A tryptophan on one of the target's strands marks the binding site, which also takes in neighbouring helices. The target is a bacterial ABM domain-containing protein, and the binder is a 126-residue nanobody. All structures and outcomes here are computed, and no experiment backs them.

Target sequence: MSNPLNEVAYCVEYFYAKPGFRDQLVQSLLKLVEPTRAEPGCLQYDLLQDQKDENLIILLVKFKNIELMNKHEHQAFVKAFAENEMKKYCEKLIWNDALGISK

Starting nanobody: EVQLVESGGGLVQAGDSLRLSCTASGRIHGGAPTAWFRQAPGKEREFVSVIISLIGLRDYADSVRGRFSISADSAKNTVYLQMNSLKPEDTAVYYCAVATSFDRAKLRRREFYDHWGQGTQVTVSS

Backbone model:
Amino acid sequence: MSNPLNEVAYCVEYFYAKPGFRDQLVQSLLKLVEPTRAEPGCLQYDLLQDQKDENLIILLVKFKNIELMNKHEHQAFVKAFAENEMKKYCEKLIWNDALGISK
Amino acid sequence: EVQLVESGGGLVQAGDSLRLSCTASGRIHGGAPTAWFRQAPGKEREFVSVIISLIGLRDYADSVRGRFSISADSAKNTVYLQMNSLKPEDTAVYYCAVATSFDRAKLRRREFYDHWGQGTQVTVSS
């Protein structure tokens, strides 16, 4: 078995916008995409719109390992988003940390 | 999976301060609410304080507002409860808890939290 600390870290995040704030939430999340993709550990960072719930925005996150994913969460630009914009526009957040099965 | 360990409890006199620590053994998503609850003898476990580190959100029960403050050190995977101006009424076992989702409407609800520590005793003598 591979060392869990060296395994690719996956997280699927489900952002539920406050009613009336979907567009603001999306614009805020879009600002994270390019800076995150530029991080050396980032393998995937895709923002998706749920096709049934207009207020549900999905973020697919993949990093080289869990340590690099945790470092991403502590970056100043991520904290700024969370404190200034997520707080205003997001009602609920659900996440699933996951392991890769296929490969 | 996630294991929580509280520390910092003890016997103190009214007016004293204590700082409680809650250290997690595994990954905690930055959006996960981490809360303190307390249980006095013969009473139900009651909400004390909550922090959501990612968004800088902090909340307090009315009985402790202005005296207690909650903070986090993400590098140490630890949440702190600074308890100032302690009163005999603060005597309880203090529990740390973590939820596996974020929902603004449920942050004070004991049933919302999925992982719990074993608790640390705080005793405040008059």

Numbering runs sequentially along each chain, without an antibody scheme. The tryptophan, target Trp95, initially lies against the binder's His29 and Ala32 in CDR1. CDR2 rests on the helix carrying target Ala82 and Met86, and CDR3 runs beside target Lys92 to Ile94. Every substitution is made in the binder, on the running best, which begins as the starting design.

## Trial 1: positions 55 and 102

The substitutions are Ile55 to Val in CDR2 and Phe102 to Leu in CDR3. Ile55 touches target Ala82 and Met86. Phe102 lies against target Met86, Lys92 and Leu93, with a backbone hydrogen bond to the last.

Set against the running best, the variant is predicted to bind far better, and both substitutions are kept. Val55 retains target Ala82, and Leu102 retains the backbone bond. Smaller hydrophobic side chains may fit more comfortably around target Met86, though neither is tested alone.

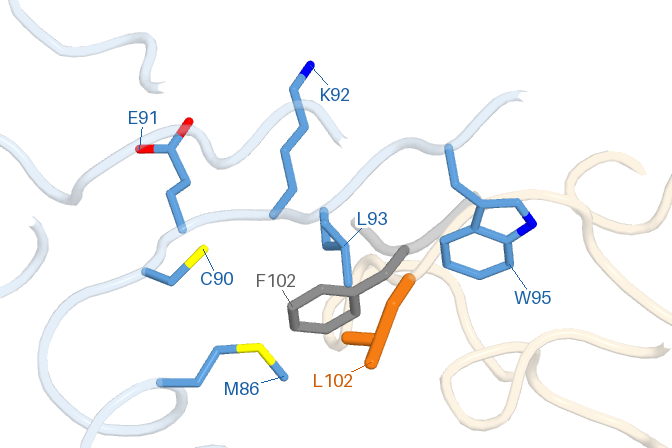
Phe102 to Leu near target Met86, Lys92 and Leu93, with the old side chain gray, the new one orange and target residues blue. Each close-up shows one of several predicted models, with close polar atoms joined by dashes; the text goes by what most predictions agree on, which may be fewer bonds.

## Trial 2: positions 58 and 104

Next come Arg58 to Thr in CDR2 and Arg104 to Phe in CDR3. Arg58 has no lasting target contact, while Arg104 rests against target Lys87.

With these substitutions, predicted binding goes up, and both carry forward. Thr58 stays clear of the target. Phe104 keeps target Lys87 and forms a backbone hydrogen bond with target Glu91, while binder Leu57 also reaches that lysine. A neutral ring plausibly suits a lysine neighbour better than another positive charge does.

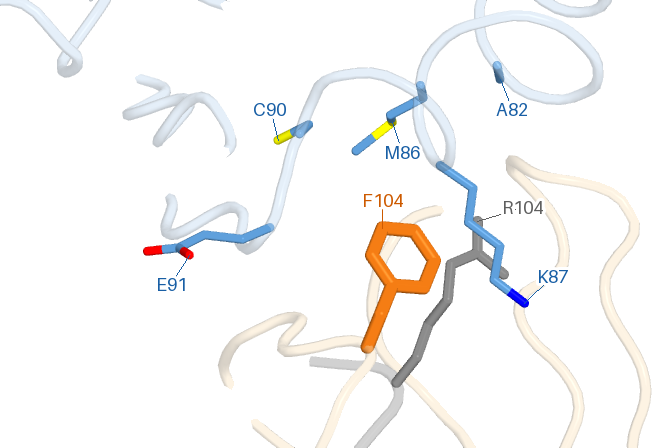
Arg104 to Phe beside target Met86, Lys87 and Glu91.

## Trial 3: positions 27 and 102

This trial pairs Arg27 to Tyr in CDR1 with Leu102 to Arg. Arg27 touches target Ile66, hydrogen-bonds to target Asn70 and forms salt bridges with target Glu73 and Asp97. Leu102 contacts target Leu93 and shares the backbone bond with it.

The model expects binding to fall sharply, so neither is kept. The variant cannot be placed reliably on the target. Removing a positive charge from an acidic patch and adding one in hydrophobic surroundings could each be responsible.

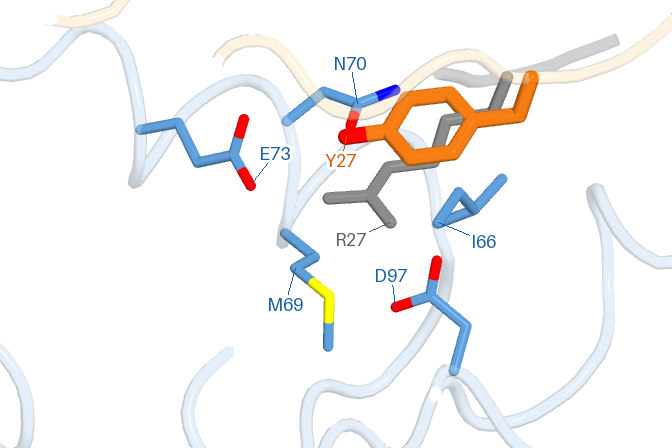
Arg27 to Tyr, laid onto the earlier design's pose, near target Ile66, Asn70, Glu73 and Asp97.

## Trial 4: positions 55 and 104

Here the substitutions are Val55 to Ile and Phe104 to Leu. Val55 touches target Ala82, and Phe104 engages target Lys87 and the backbone of target Glu91.

We'd expect binding much weaker than the running best's, which stands. Ile55 reaches target Lys87, but binder Leu57 loses it, and Leu104 only grazes target Cys90 and Glu91. Leucine may be a poor replacement for the ring's broad face.

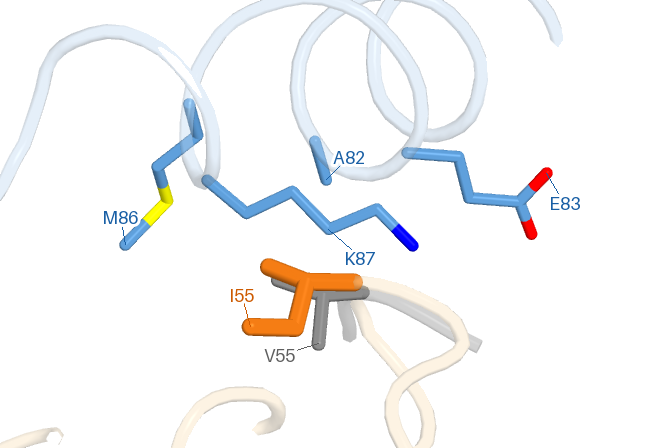
Val55 to Ile beside target Ala82, Met86 and Lys87.

## Trial 5: positions 56 and 100

The pair is Gly56 to Ala in CDR2 and Thr100 to Gly in CDR3. The old residues just brush target Glu83 and Trp95, respectively.

The predicted stability of the complex is about unchanged, and the running best stays. Ala56 now rests against target Glu83, while Gly100 remains marginal. The added methyl contact brings no evident gain.

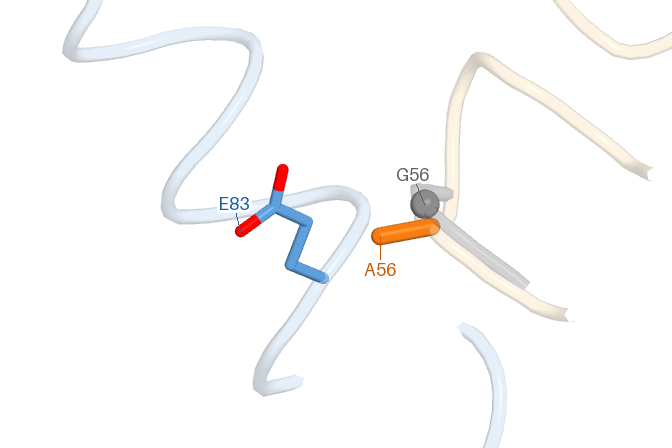
Gly56 to Ala next to target Glu83.

## Trial 6: positions 30 and 102

Gly30 to Asp in CDR1 accompanies Leu102 to Pro. Gly30 lightly touches target Glu73, and Leu102 is bonded to the backbone of target Leu93.

This form is predicted to perform far worse than the running best and is dropped. No dependable bound arrangement emerges. Proline lacks the amide hydrogen used in strand pairing, and aspartate could repel target Glu73, so either might disrupt the interface.

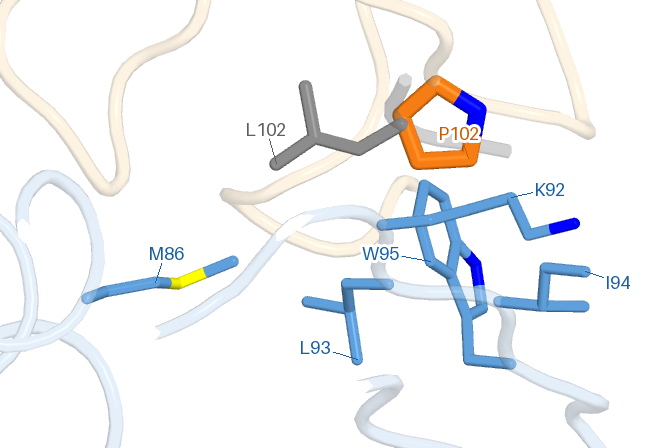
Leu102 to Pro near target Met86, Leu93 and Trp95.

## Trial 7: positions 102 and 104

Leu102 to Phe and Phe104 to Arg restore the starting CDR3. Leu102 contacts target Leu93, and Phe104 contacts target Lys87 and Glu91.

Compared with the running best, modelled binding is far inferior, and both are discarded. Phe102 regains target Met86 and Lys92. Arg104 hydrogen-bonds to the backbone of target Lys87, but loses the bond to target Glu91 and approaches target Lys18, where repulsion is likely. The result suggests that CDR3 contributes to the earlier gains.

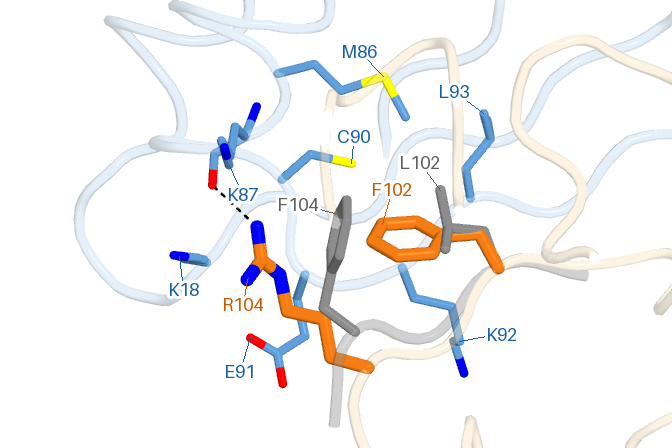
Leu102 to Phe and Phe104 to Arg among target Lys18, Met86, Lys87 and Leu93.

## Trial 8: positions 27 and 102

The substitutions are Arg27 to Leu and Leu102 to Val. Arg27 bridges target Glu73 and Asp97, while Leu102 sits against target Leu93.

Make these two, and predicted binding drops steeply, so the running best remains. Leu27 has no lasting contact, and binder His29 switches its hydrogen bond from target Glu13 to Glu73. Val102 keeps the backbone bond but lies against target Trp95. The lost salt bridges are a likely cost, though valine may contribute.

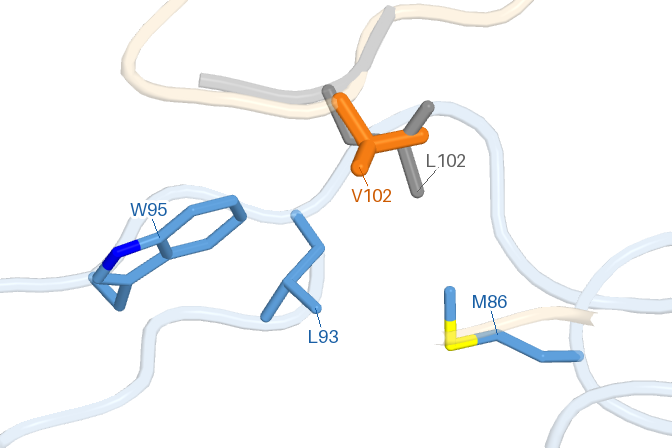
Leu102 to Val near target Met86, Leu93 and Trp95.

## Trial 9: positions 29 and 101

His29 to Asn in CDR1 comes with Ser101 to Thr in CDR3. His29 hydrogen-bonds to target Glu13 and rests on target Trp95. Ser101 touches target Ile94.

For this pair, the model expects binding to fall, and neither is retained. Both new residues keep their packing partners, but the bond to target Glu13 disappears, as does binder Ser74's to target His74. Asparagine may be too short to serve both of histidine's partners.

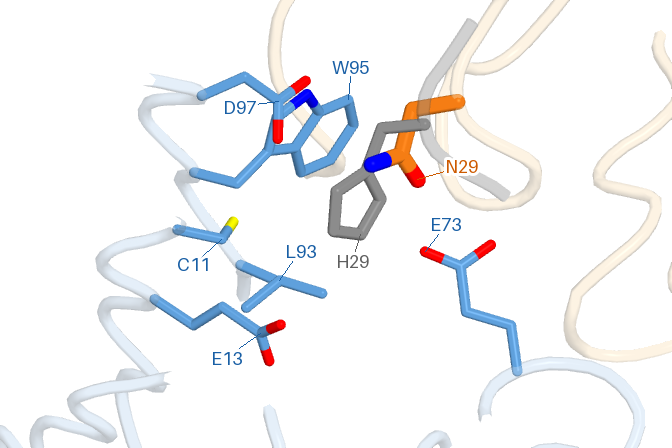
His29 to Asn near target Glu13 and Trp95.

## Trial 10: positions 100 and 102

This trial combines Thr100 to Ser with Leu102 to Phe. Thr100 grazes target Trp95, and Leu102 contacts target Leu93.

We'd expect far weaker binding than the running best's, so the pair is set aside. Ser100 remains peripheral. Phe102 adds contact with target Met86, while binder Val55 replaces Leu57 against target Lys87. Since trial 5 tolerates glycine at 100, the bulkier ring is the likelier cause.

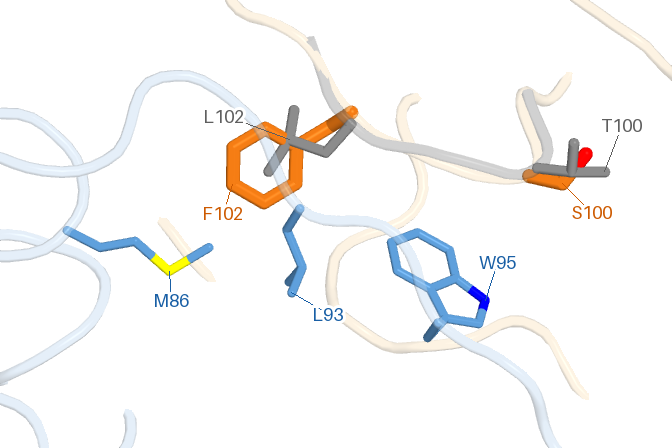
Leu102 to Phe and Thr100 to Ser beside target Met86, Leu93 and Trp95.

## Trial 11: positions 100 and 111

Thr100 to Glu and Glu111 to Gly both lie in CDR3. Thr100 skims target Trp95, and Glu111 makes no sustained contact.

The substitutions leave the modelled complex about as stable as before and are not carried forward. Glu100 also just skims the tryptophan, and Gly111 stays off the target. Both positions appear permissive.

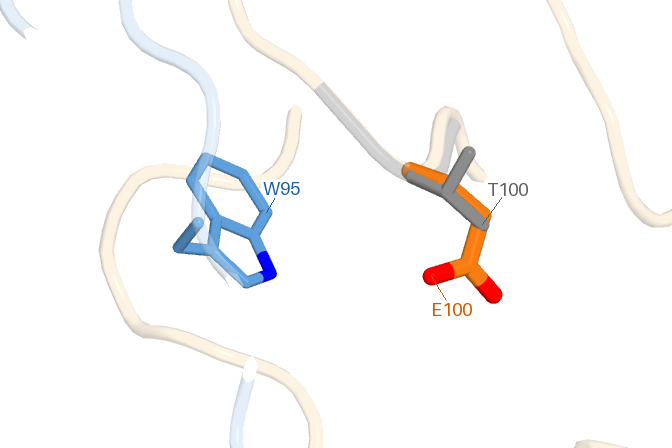
Thr100 to Glu near target Trp95.

## Trial 12: positions 31 and 34

The substitutions, both in CDR1, are Gly31 to Leu and Thr34 to Met. Gly31 scarcely reaches target Trp95, and Thr34 has no regular target partner.

This form is predicted to outperform the running best and replaces it. Leu31 settles against target Met86 and Leu93, and binder Phe104 also gains that methionine. Leucine probably fills hydrophobic space that glycine leaves empty. Met34 stays off the interface, though an indirect contribution is possible.

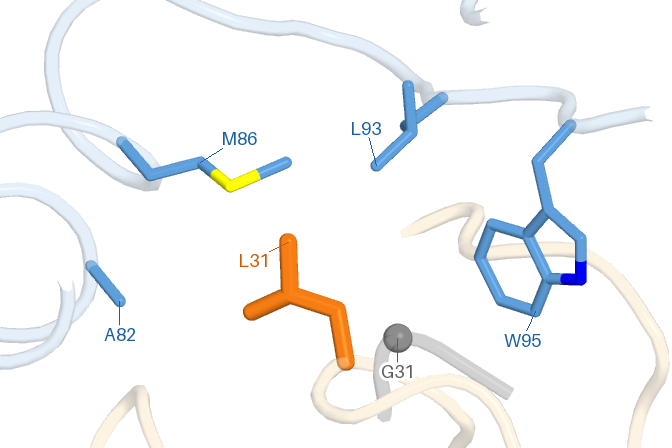
Gly31 to Leu among target Met86, Leu93 and Trp95.

## Trial 13: positions 27 and 54

Arg27 to Lys is paired with Leu54 to Ile in CDR2. Arg27 bonds with target Asn70, Glu73 and Asp97, while Leu54 now rests on target Lys79.

Against the running best, the variant's predicted binding is inferior, and it is not kept. Lys27 retains the salt bridge to target Glu73 but loses the bridge to Asp97 and the hydrogen bond to Asn70. Ile54 still touches target Lys79. Arginine's broad charged group seems better able to span these partners, though isoleucine may share the cost.

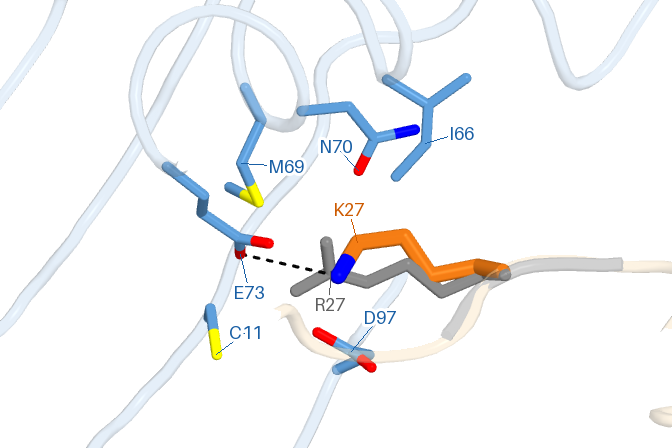
Arg27 to Lys near target Asn70, Glu73 and Asp97.

## Trial 14: positions 100 and 102

Thr100 to Ser and Leu102 to Phe are now made with Leu31 present. Thr100 brushes target Trp95, and Leu102 touches target Met86 while bonding to target Leu93.

With this pair, predicted binding goes down sharply, and the running best holds. Ser100 stays marginal. Phe102 packs against both of leucine's partners, but binder Leu57 loses target Lys87 and binder Phe104 loses target Met86. The ring may be crowding its neighbours.

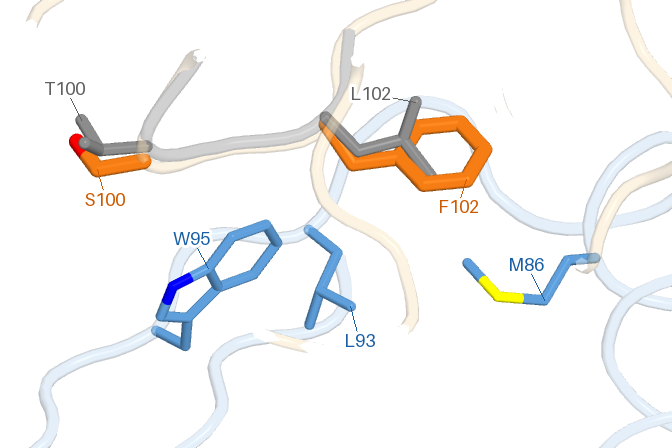
Leu102 to Phe and Thr100 to Ser with target Met86, Leu93 and Trp95.

## Trial 15: positions 31 and 54

The substitutions are Leu31 to Ile and Leu54 to Ile. Leu31 touches target Met86 and Leu93, and Leu54 touches target Lys79.

The model expects binding to fall, so both leucines stay. Ile31 trades target Leu93 for Trp95, while Ile54 adds target Ala82. Branching nearer the backbone may fit less well. Ile54 also appears in trial 13, so it could contribute to both declines.

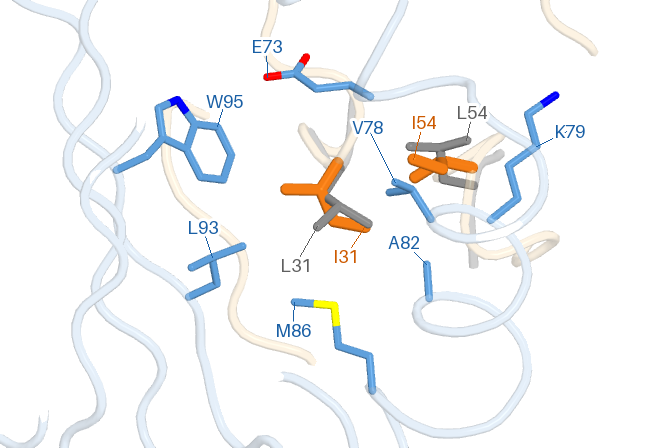
Leu31 to Ile and Leu54 to Ile among target Lys79, Ala82, Met86, Leu93 and Trp95.

## Trial 16: positions 54 and 102

Leu54 to Phe accompanies Leu102 to Tyr. Leu54 lies on target Lys79, and Leu102 engages target Met86 and Leu93.

We'd expect binding far weaker than the running best's, and neither is kept. Phe54 adds target Glu73, His74 and a backbone bond to Glu83, while Tyr102 spreads onto target Lys92. As in trial 14, binder Leu57 loses target Lys87 and binder Phe104 loses target Met86, again suggesting that a ring at 102 disturbs nearby packing.

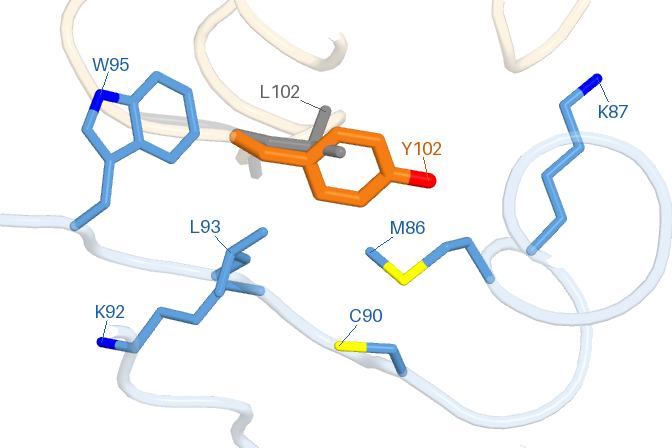
Leu102 to Tyr near target Met86, Lys92 and Leu93.

## The resulting design

The overall best comes from trial 12 and carries Gly31 to Leu, Thr34 to Met, Ile55 to Val, Arg58 to Thr, Phe102 to Leu and Arg104 to Phe. It is predicted to bind far better than the starting design, with a confidently modelled interface.

Final nanobody: EVQLVESGGGLVQAGDSLRLSCTASGRIHGLAPMAWFRQAPGKEREFVSVIISLVGLTDYADSVRGRFSISADSAKNTVYLQMNSLKPEDTAVYYCAVATSLDFAKLRRREFYDHWGQGTQVTVSS

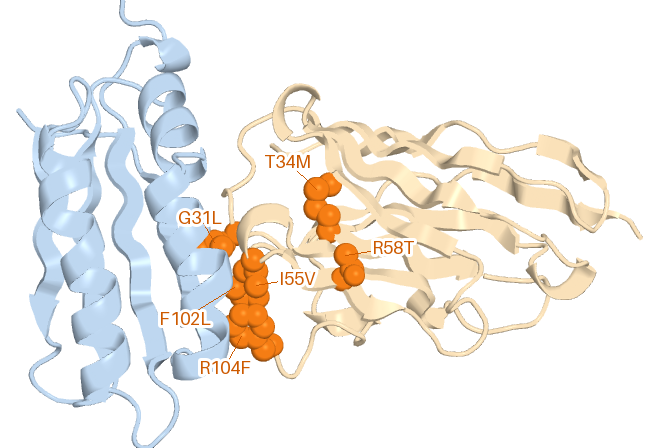
The whole final complex, with the target pale blue, the binder pale orange and side chains that differ from the start as orange spheres.

## What the target wants

The predictions favor a close hydrophobic fit around target Met86, supplied by binder Leu31, Leu102 and Phe104, with the backbone of 102 paired to target Leu93. Binder Leu54, Val55 and Leu57 line the helix at target Lys79, Ala82 and Lys87. On the polar side, they favor binder Arg27 spanning target Asn70, Glu73 and Asp97, and binder His29 linking target Glu13 and Trp95. Binder positions 100 and 111 look tolerant.

Because substitutions come in pairs, these preferences are inferences. The predictions argue against aromatic rings, arginine, proline or valine at binder position 102, arginine or leucine at 104, isoleucine at 31 or 54, and replacing Arg27. Extra contacts from a bulkier side chain are no guarantee of better predicted binding, especially when its neighbours lose theirs.